Interviewer: What surface of the target does this binder cover?

Designer: The target is a cold-shock protein from Pseudomonadota, and the binder, a nanobody, sits mainly on a face of strands with exposed aromatic side chains, bordered by charged loops and a short helix. All structures and binding effects here are computed, not measured, and may be mistaken.

Interviewer: The target sequence is MFAGIEPEPVIEEEPVDQQPQSDKPVGANNGVVKWFSTDKGYGFIQDDDGSEVFVHFRSIVGEGRRILREGQNVTFDVVTSDKGPQADNVRGA

The starting nanobody, our first reference, is QVKLEESGGGLVQAGGSLRLSCAASGSFSDGDLMGWFRQAPGKEREFVADILVFVDITYYADSVKGRFTIYRDNYKNTVYLQMNSLKPEDTAVYYCNAFNFDKDASYWGQGTQVTVSS

Modelled complex:
């Protein structure tokens, strides 16, 4: 609910998988979602390079309830945060 | 029932700094996610920053990255927004927001005005 108020939809009712919600290019990192908790709003991506990266739900490209599923392939960027590396610009691959 | 009390707004010159505070009280002991939104006249309310309280994972809107820092006090149910290098376009009413994922419930403060003059 709270997360769904802030970004306004660019496109209304397309039935497709994902709407392009960002001007950023597709991220250079590839990985697999290790887990994601909708009840806690964050998860973990296993980067193909062997490292693990936190994902805040807002880092997922899209609107409303942005969720990932265990085993989902993703592309993303890695950014520095106070708690270590975080994913940004996360998209299904 | 959660009550959110904001403070720290005011008038500041461009390039200046302010720190906003949001204290949560009442029956809500912990928000899972606490943060800030802002609304300028004639514009929609927009996300500024938030923090996942239990893990201290933060997220910032692109327009404020590198200038604003959100953090919390470990011993108080209070979240702060340190706003540096303020610009006239940061002028808005700033609203504290708390969200509980289990209850799917959102709580809002009354808002505090921030005005950045040229």
């Amino acid at each position: 609910m709270f997360a769904g108020i802030e970004p306004e939809p660019v496109i209304e009712e397309e039935p497709v998988d994902q709407q392009p919600q960002s001007d950023k290019p597709v991220g250079a990192n590839n990985g697999v979602v290790k887990w994601f908790s909708t009840d806690k709003g964050y998860g973990f991506i296993q980067d193909d390079d062997g490292s693990e990266v936190f994902v805040h739900f807002r880092s997922i490209v899209g609107e409303g309830r942005r969720i990932l599923r265990e085993g989902q392939n993703v592309t993303f960027d890695v950014v520095t945060s106070d708690k270590g590396p975080q994913a940004d610009n996360v998209r299904g691959a | 029932q959660v009550k959110l009390e904001e403070s720290g707004g005011g008038l500041v010159q461009a390039g200046g700094s302010l720190r906003l505070s949001c204290a949560a009280s009442g029956s809500f002991s912990d928000g899972d996610l606490m943060g800030w939104f802002r609304q300028a006249p004639g514009k929609e309310r927009e996300f500024v920053a938030d923090i996942l309280v239990f893990v201290d994972i933060t997220y910032y809107a692109d327009s404020v990255k590198g200038r604003f820092t959100i953090y919390r006090d470990n011993y108080k149910n209070t979240v702060y927004l340190q706003m540096n290098s303020l610009k006239p376009e940061d002028t808005a009413v700033y609203y504290c927001n708390a969200f509980n994922f289990d209850k799917d419930a959102s709580y809002w403060g009354q808002g505090t005005q921030v005005t950045v003059s040229s």

Numbering runs sequentially along each chain, with no antibody scheme. Take Y59V, in CDR2, where the binder's Tyr59 rests against target His56, Arg58 and Ser59. True or false: this variant is predicted to bind less tightly than the reference.

Designer: True, far less tightly, and no reliable pose emerges. Valine is probably too short to cover the surface that the ring spans.

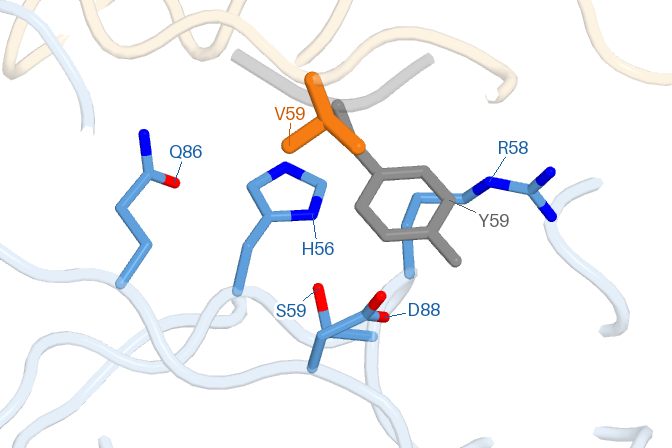
Y59V near target His56, Arg58 and Ser59, with the old side chain gray, the new one orange and target residues blue. Here and below, any dashes link polar atoms that lie close in one sampled model; the text goes by what most predictions agree on, which may be fewer bonds.

Interviewer: I57R changes a CDR2 isoleucine touching target Tyr42, Phe54 and His56. Does it outperform the reference in predicted binding?

Designer: Yes, by a wide margin, and it becomes the reference. The pose shifts, and Arg57 lies against target Phe54 and Lys83 while hydrogen-bonding to Gln86 and the backbone of Lys83 and Pro85. The binder's Leu52 and Val55 also reach target Phe54, and its Tyr59 bonds to target Asp88. Arginine likely suits this spot because its stem can cover a ring while its tip donates hydrogen bonds.

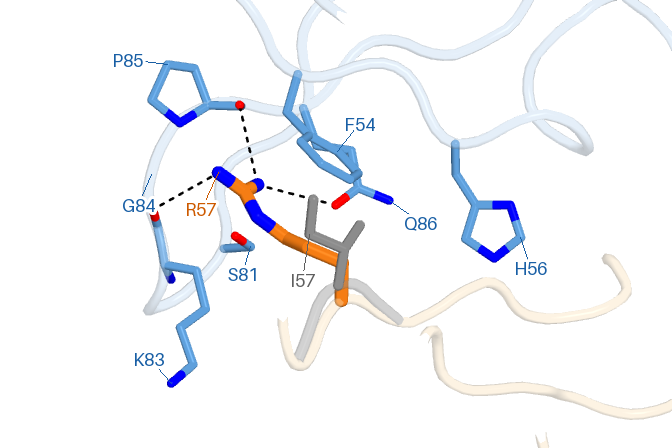
I57R among target Phe54, Lys83, Pro85 and Gln86.

Interviewer: R57T, Y59S and F101V come together. Arg57 and Tyr59 make the contacts just described, and Phe101, in CDR3, lies against target Asp39, Lys40, Gly41 and Phe57. Is the variant expected to bind less well?

Designer: Yes, much less well, with no dependable pose. Shrinking these large side chains presumably strips away too much interface, though no one edit can be blamed.

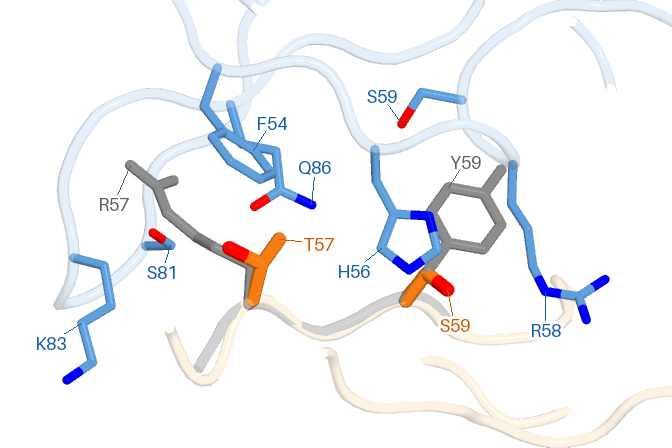
R57T and Y59S, overlaid on the reference pose, near target Phe54, His56 and Arg58.

Interviewer: Consider D32F, D102H and D104N. The binder's Asp32 grazes target Asp39, its Asp102 sits near that same negative charge, and its Asp104 pairs with target Arg65. Tell me whether predicted affinity improves.

Designer: It improves, and all three edits enter the reference. Phe32 and Asn104 hold no lasting contact, and His102 only brushes target Asp39. However, the binder's Asp30, in CDR1, gains a salt bridge to target Lys40 and a hydrogen bond to Tyr42. Removing negative charge near target Asp39 may let the loops settle, but the credit belongs to the set.

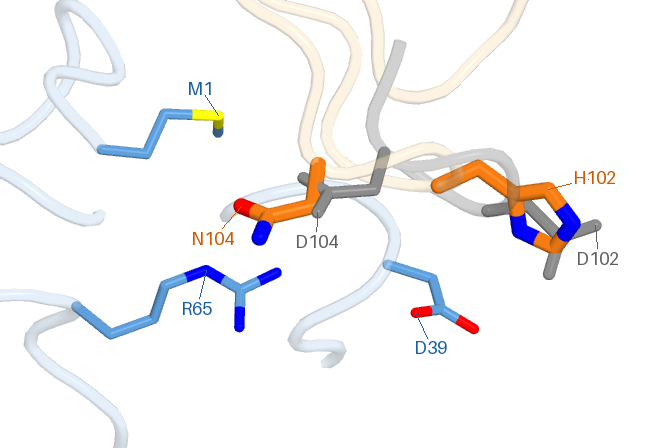
D104N and D102H with target Asp39 and Arg65.

Interviewer: D30S, F99H and H102S alter that Asp30, that His102, and Phe99, which now has no stable partner. State whether they look favourable or unfavourable for predicted binding.

Designer: Neither; they look neutral, so the reference stays. In a shifted pose, Ser30 hardly reaches target Lys40, but Ser102 bonds to the backbone of target Asp39, and the binder's His99 and Phe101 meet target Val16. These gains may offset the loss, which suggests that Asp30's contacts are replaceable.

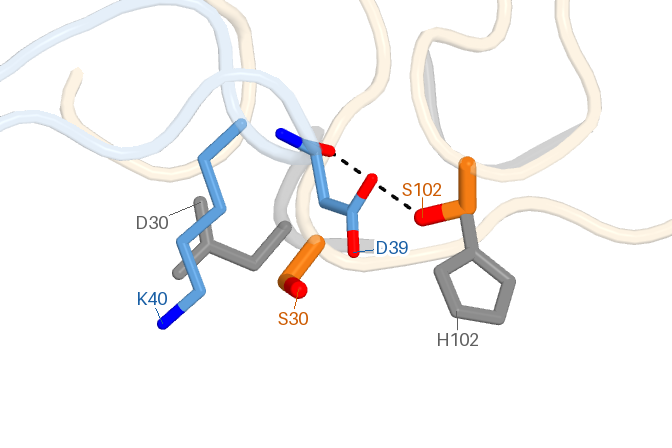
D30S and H102S beside target Asp39 and Lys40, with the old binder overlaid on the new pose.

Interviewer: Now D50I, F99V and F101W. Asp50, in CDR2, hydrogen-bonds to target His56 and forms a salt bridge with Arg58. The binder's Phe99 is free of steady contact, and its Phe101 covers target Asp39 to Gly41 and Phe57. Is the predicted effect on affinity positive, negative or null?

Designer: Strongly negative, without a credible pose. Isoleucine cannot make aspartate's polar bonds, and tryptophan may crowd the target loop, but these causes cannot be separated.

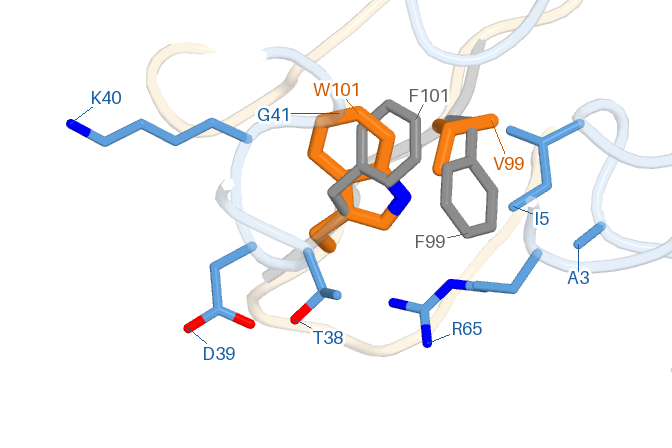
F101W and F99V, overlaid on the reference pose, near target Asp39, Lys40 and Gly41.

Interviewer: With D50Q, R57D and N104E, Asp50 starts out holding target His56 and Arg58, Arg57 bonds to target Ser81, Gln86 and nearby backbone, and Asn104 has no regular partner. True or false: modelled binding weakens.

Designer: True, greatly, and the variant finds no convincing placement. Plausibly, glutamine gives up the charge pairing with target Arg58, while aspartate at binder position 57 cannot donate hydrogen bonds to backbone carbonyls.

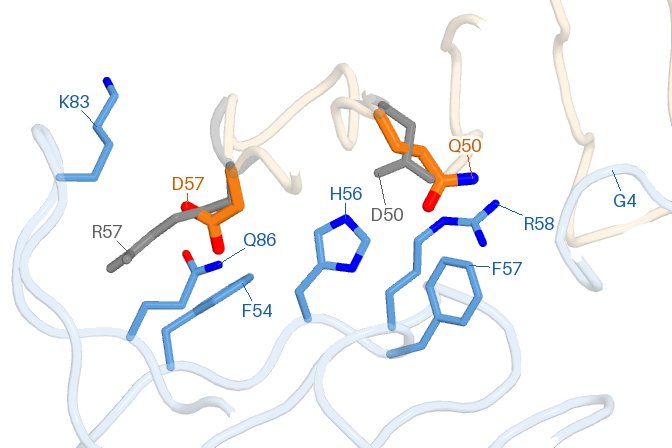
R57D and D50Q, overlaid on the reference pose, near target Phe54, His56, Arg58 and Gln86.

Interviewer: V55G changes a CDR2 valine that sits on target Tyr42 and Phe54. Is it predicted to outperform the reference?

Designer: No, it underperforms badly, and its pose is unresolved. Glycine leaves no side chain to cover those rings, and may also loosen the loop.

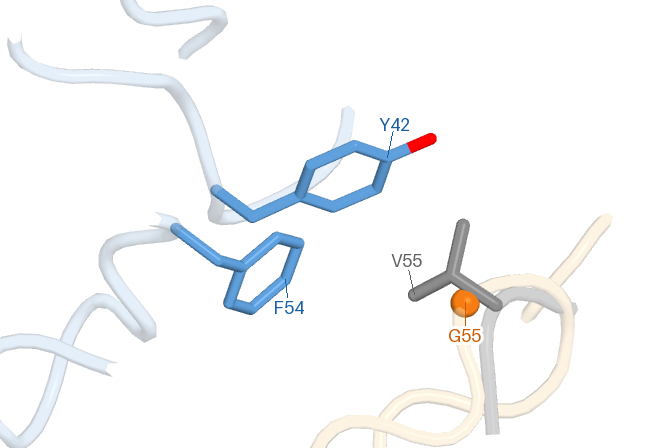
V55G, overlaid on the reference pose, beside target Tyr42 and Phe54.

Interviewer: Take Y59D, N97T and F101L. Tyr59 spans target His56, Arg58, Ser59 and Asp88, Asn97 makes no consistent contact, and Phe101 lies between target Phe57 and the Asp39 loop. Does the variant bind less well in the predictions?

Designer: Yes, far less well, with no trustworthy pose. Both rings are gone, and the new aspartate could face the like charge of target Asp88. Any of these changes might contribute.

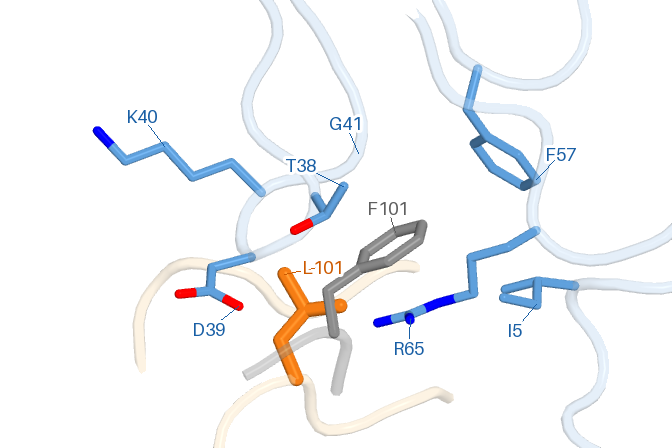
F101L, overlaid on the reference pose, near target Asp39, Lys40, Gly41 and Phe57.

Interviewer: G31A adds a methyl group in CDR1, where Gly31 skims target Asp39 and Lys40. Does computed affinity improve?

Designer: No, it drops sharply. Ala31 keeps no steady contact, the pose moves, and neighbouring Asp30 loses target Lys40 and Tyr42. Since giving up Asp30 is tolerated in another variant, that loss may not explain everything. The loop perhaps needs a backbone shape that glycine adopts most easily.

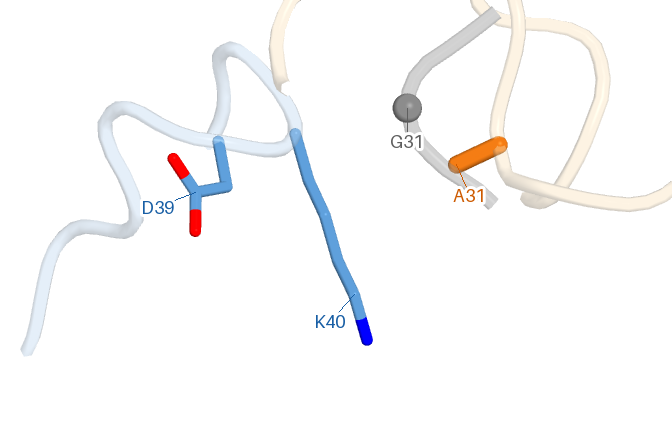
G31A next to target Asp39 and Lys40.

Interviewer: G31E, Y59I and F99L involve that same glycine, the tyrosine bonded to target Asp88, and the unpartnered Phe99. Are they favourable or unfavourable for predicted binding?

Designer: Very unfavourable. The pose shifts, with Glu31 just grazing target Lys40, and Ile59 keeping target His56, Arg58 and Ser59 but not Asp88. Leu99 gains target Phe57 and Asn104 gains target Arg65, while the binder's Asp30 again loses its partners. Replacing the glycine could be enough, given the alanine result, though the tyrosine may matter too.

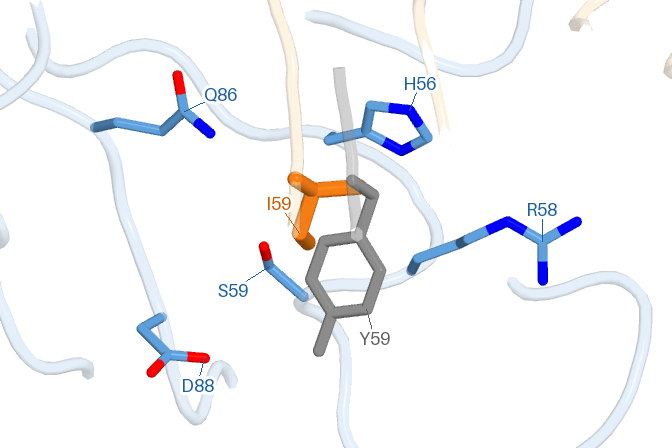
Y59I near target His56, Arg58, Ser59 and Asp88.

Interviewer: Next are L33A, A105S and S106R. Leu33, in CDR1, leans on target Phe57, while Ala105 and Ser106, in CDR3, have no steady partners. Is the expected effect on affinity positive, negative or null?

Designer: Negative. Ala33 scarcely reaches target Phe57, and Ser105 stays unengaged. Arg106 meets target Glu12 but also approaches the like-charged Arg58. As the pose moves, the binder's Leu52 picks up target Phe57 and its Asp30 leaves target Tyr42. Thinner packing and repulsion are both possible causes.

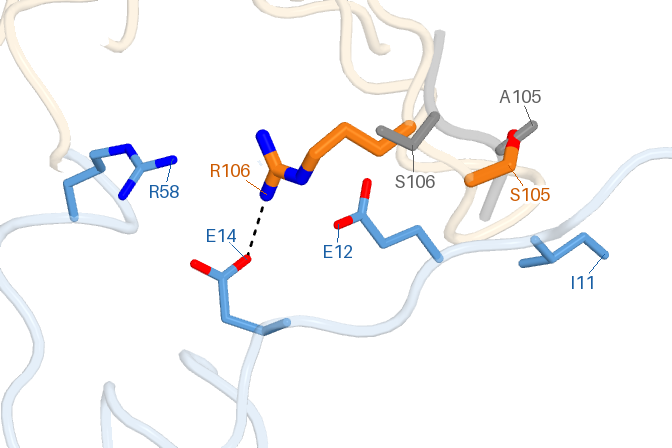
S106R and A105S near target Glu12 and Arg58, with the old binder overlaid on the new pose.

Interviewer: In L33M, D50E and T58S, the old leucine touches target Phe57, the aspartate holds target His56 and Arg58, and the threonine bonds through its backbone to target Gln86. True or false: predicted binding is weaker.

Designer: True, much weaker. Yet Glu50 and Ser58 keep those bonds, Met33 adds target Gly41 and His56, and Asn104 reaches target Arg65. The pose shifts and the binder's Asp30 loses target Tyr42, but the contacts do not explain so large a drop.

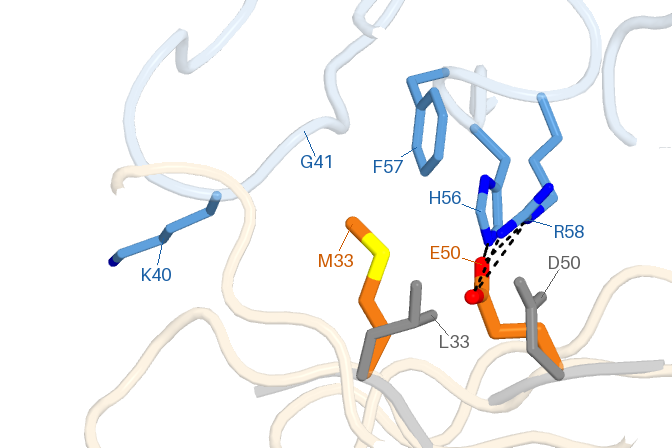
D50E and L33M near target His56, Phe57 and Arg58, with the old binder overlaid on the new pose.

Interviewer: R57L replaces the arginine that covers target Phe54 and bonds to Ser81, Lys83, Pro85 and Gln86. Does it outperform the reference in modelled binding?

Designer: No, it falls far short. Leu57 touches target Tyr42, Phe54, His56 and Gln86, much like the original isoleucine, but makes no hydrogen bonds. In the altered pose, the binder's Leu52 loses target Phe54 and its Asp30 loses target Tyr42. Nonpolar bulk alone seems insufficient here.

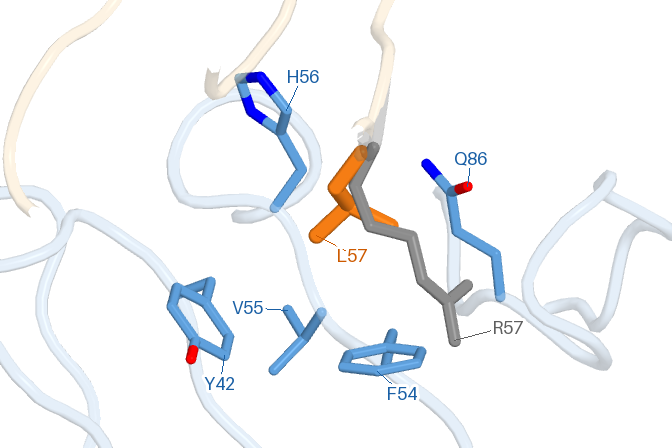
R57L among target Tyr42, Phe54, His56 and Gln86, with the old binder overlaid on the new pose.

Interviewer: F101R changes only the ring lying against target Asp39, Lys40, Gly41 and Phe57. Is this variant predicted to bind less well?

Designer: Yes, much less well, and no clear pose forms. Despite the nearby target Asp39, the site probably prefers a flat nonpolar group, and target Lys40 and Arg65 may repel another positive charge.

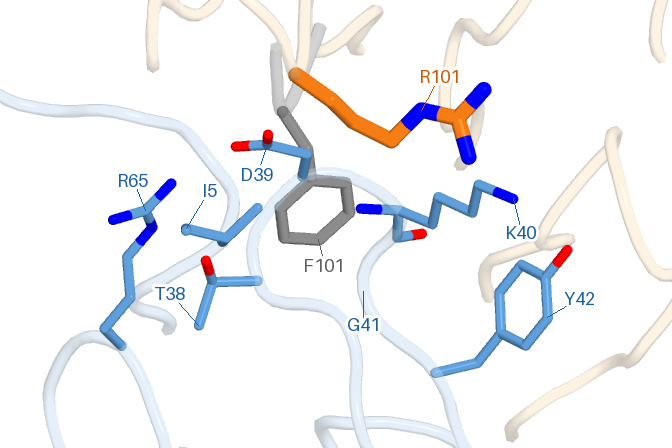
F101R, overlaid on the reference pose, near target Asp39, Lys40 and Arg65.

Interviewer: L52A edits a CDR2 leucine nestled against target Tyr42, Phe54 and His56. Does expected affinity improve?

Designer: No, it drops. Ala52 retains only target Tyr42. The binder repositions, its Leu33 reaching target His56 and its Phe101 target Phe36, while its Asp30 slips off target Tyr42. Alanine likely underfills the space between the rings.

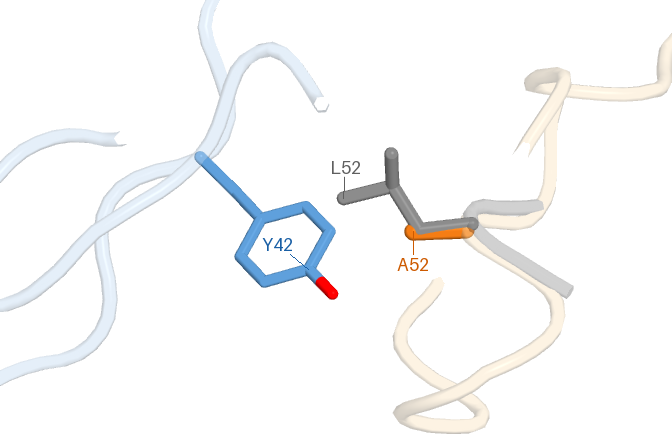
L52A beside target Tyr42, with the old binder overlaid on the new pose.

Interviewer: D50S changes just the aspartate linked to target His56 and Arg58. State whether it is favourable or unfavourable in the binding predictions.

Designer: Highly unfavourable, with no reliable pose. Serine is shorter and uncharged, so it cannot form the salt bridge. Since the variant containing glutamate also fares poorly, both charge and reach may matter.

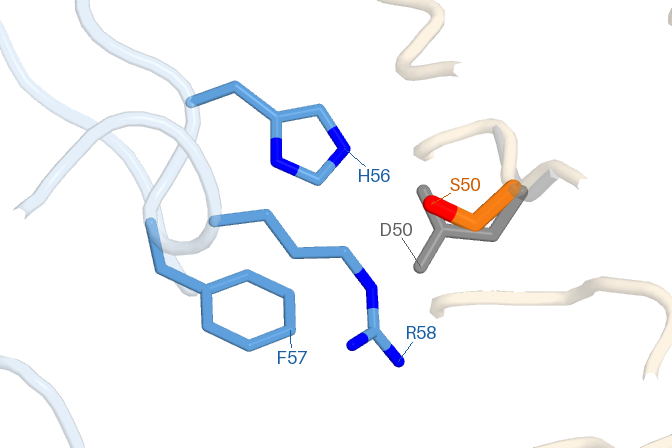
D50S, overlaid on the reference pose, near target His56 and Arg58.

Interviewer: Consider Y59F, F101Y and S106G. Tyr59 hydrogen-bonds to target Asp88, Phe101 covers target Asp39 to Gly41 and Phe57, and Ser106 has no fixed partner. Is the predicted effect on affinity positive, negative or null?

Designer: Heavily negative. The pose changes, and Phe59 keeps target His56, Arg58 and Ser59 but loses Asp88. Tyr101 trades target Asp39 for Thr38 and bonds to Arg65 and Arg66, while Gly106 brushes target Ile11. The missing hydroxyl at binder position 59 may be costly, but it is not isolated here.

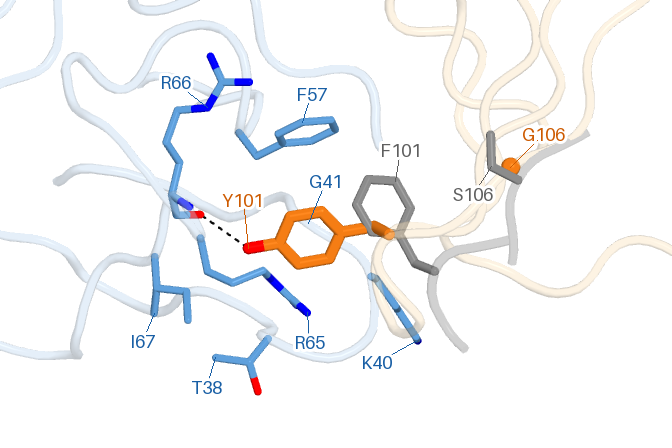
F101Y and S106G near target Lys40, Phe57, Arg65 and Arg66, with the old binder overlaid on the new pose.

Interviewer: L52E alters the leucine set among target Tyr42, Phe54 and His56. True or false: the variant is predicted to bind less tightly.

Designer: True, by a long way, and no believable pose appears. Burying a carboxylate against those rings probably costs water contacts that nothing repays.

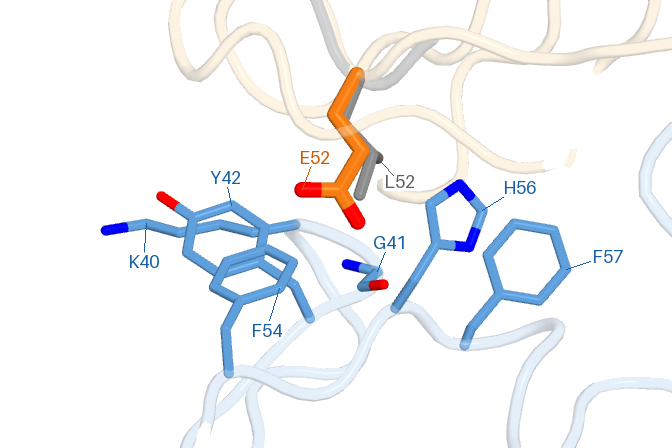
L52E, overlaid on the reference pose, among target Tyr42, Phe54 and His56.

Interviewer: Which design comes out best overall?

Designer: The one carrying I57R, D32F, D102H and D104N. It is predicted to bind far better than the start, with a confidently modelled interface.

Its sequence is QVKLEESGGGLVQAGGSLRLSCAASGSFSDGFLMGWFRQAPGKEREFVADILVFVDRTYYADSVKGRFTIYRDNYKNTVYLQMNSLKPEDTAVYYCNAFNFHKNASYWGQGTQVTVSS

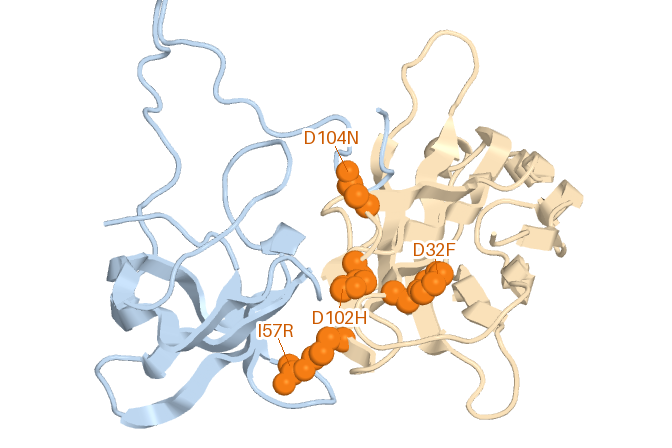
The whole final complex, with the target pale blue, the binder pale orange and side chains that differ from the start as orange spheres.

Interviewer: What does this target want from a binder?

Designer: The predictions favor an interface carried mostly by CDR2. The binder's Leu52 and Val55 give nonpolar cover to target Tyr42 and Phe54, and its Arg57 combines packing with hydrogen bonds to target Ser81, Gln86 and the backbone between them. Asp50 supplies a short acidic side chain for target His56 and Arg58, while Tyr59 offers a ring for that same stretch and a hydroxyl for target Asp88.

Beyond CDR2, they favor the binder's Phe101 between target Phe57 and the Asp39 loop, and glycine at binder position 31. With less certainty, because the edits come in groups, they favor keeping Leu33 and having fewer acidic residues near target Asp39. The binder's Asp30 pairs with target Lys40 but appears replaceable.

They disfavor shrinking the side chains that cover the target's rings, putting charge at binder positions 52 or 101, neutralising Asp50, or trading Arg57 for a purely nonpolar residue. Even conservative swaps, made together, can sharply lower predicted binding while most contacts survive.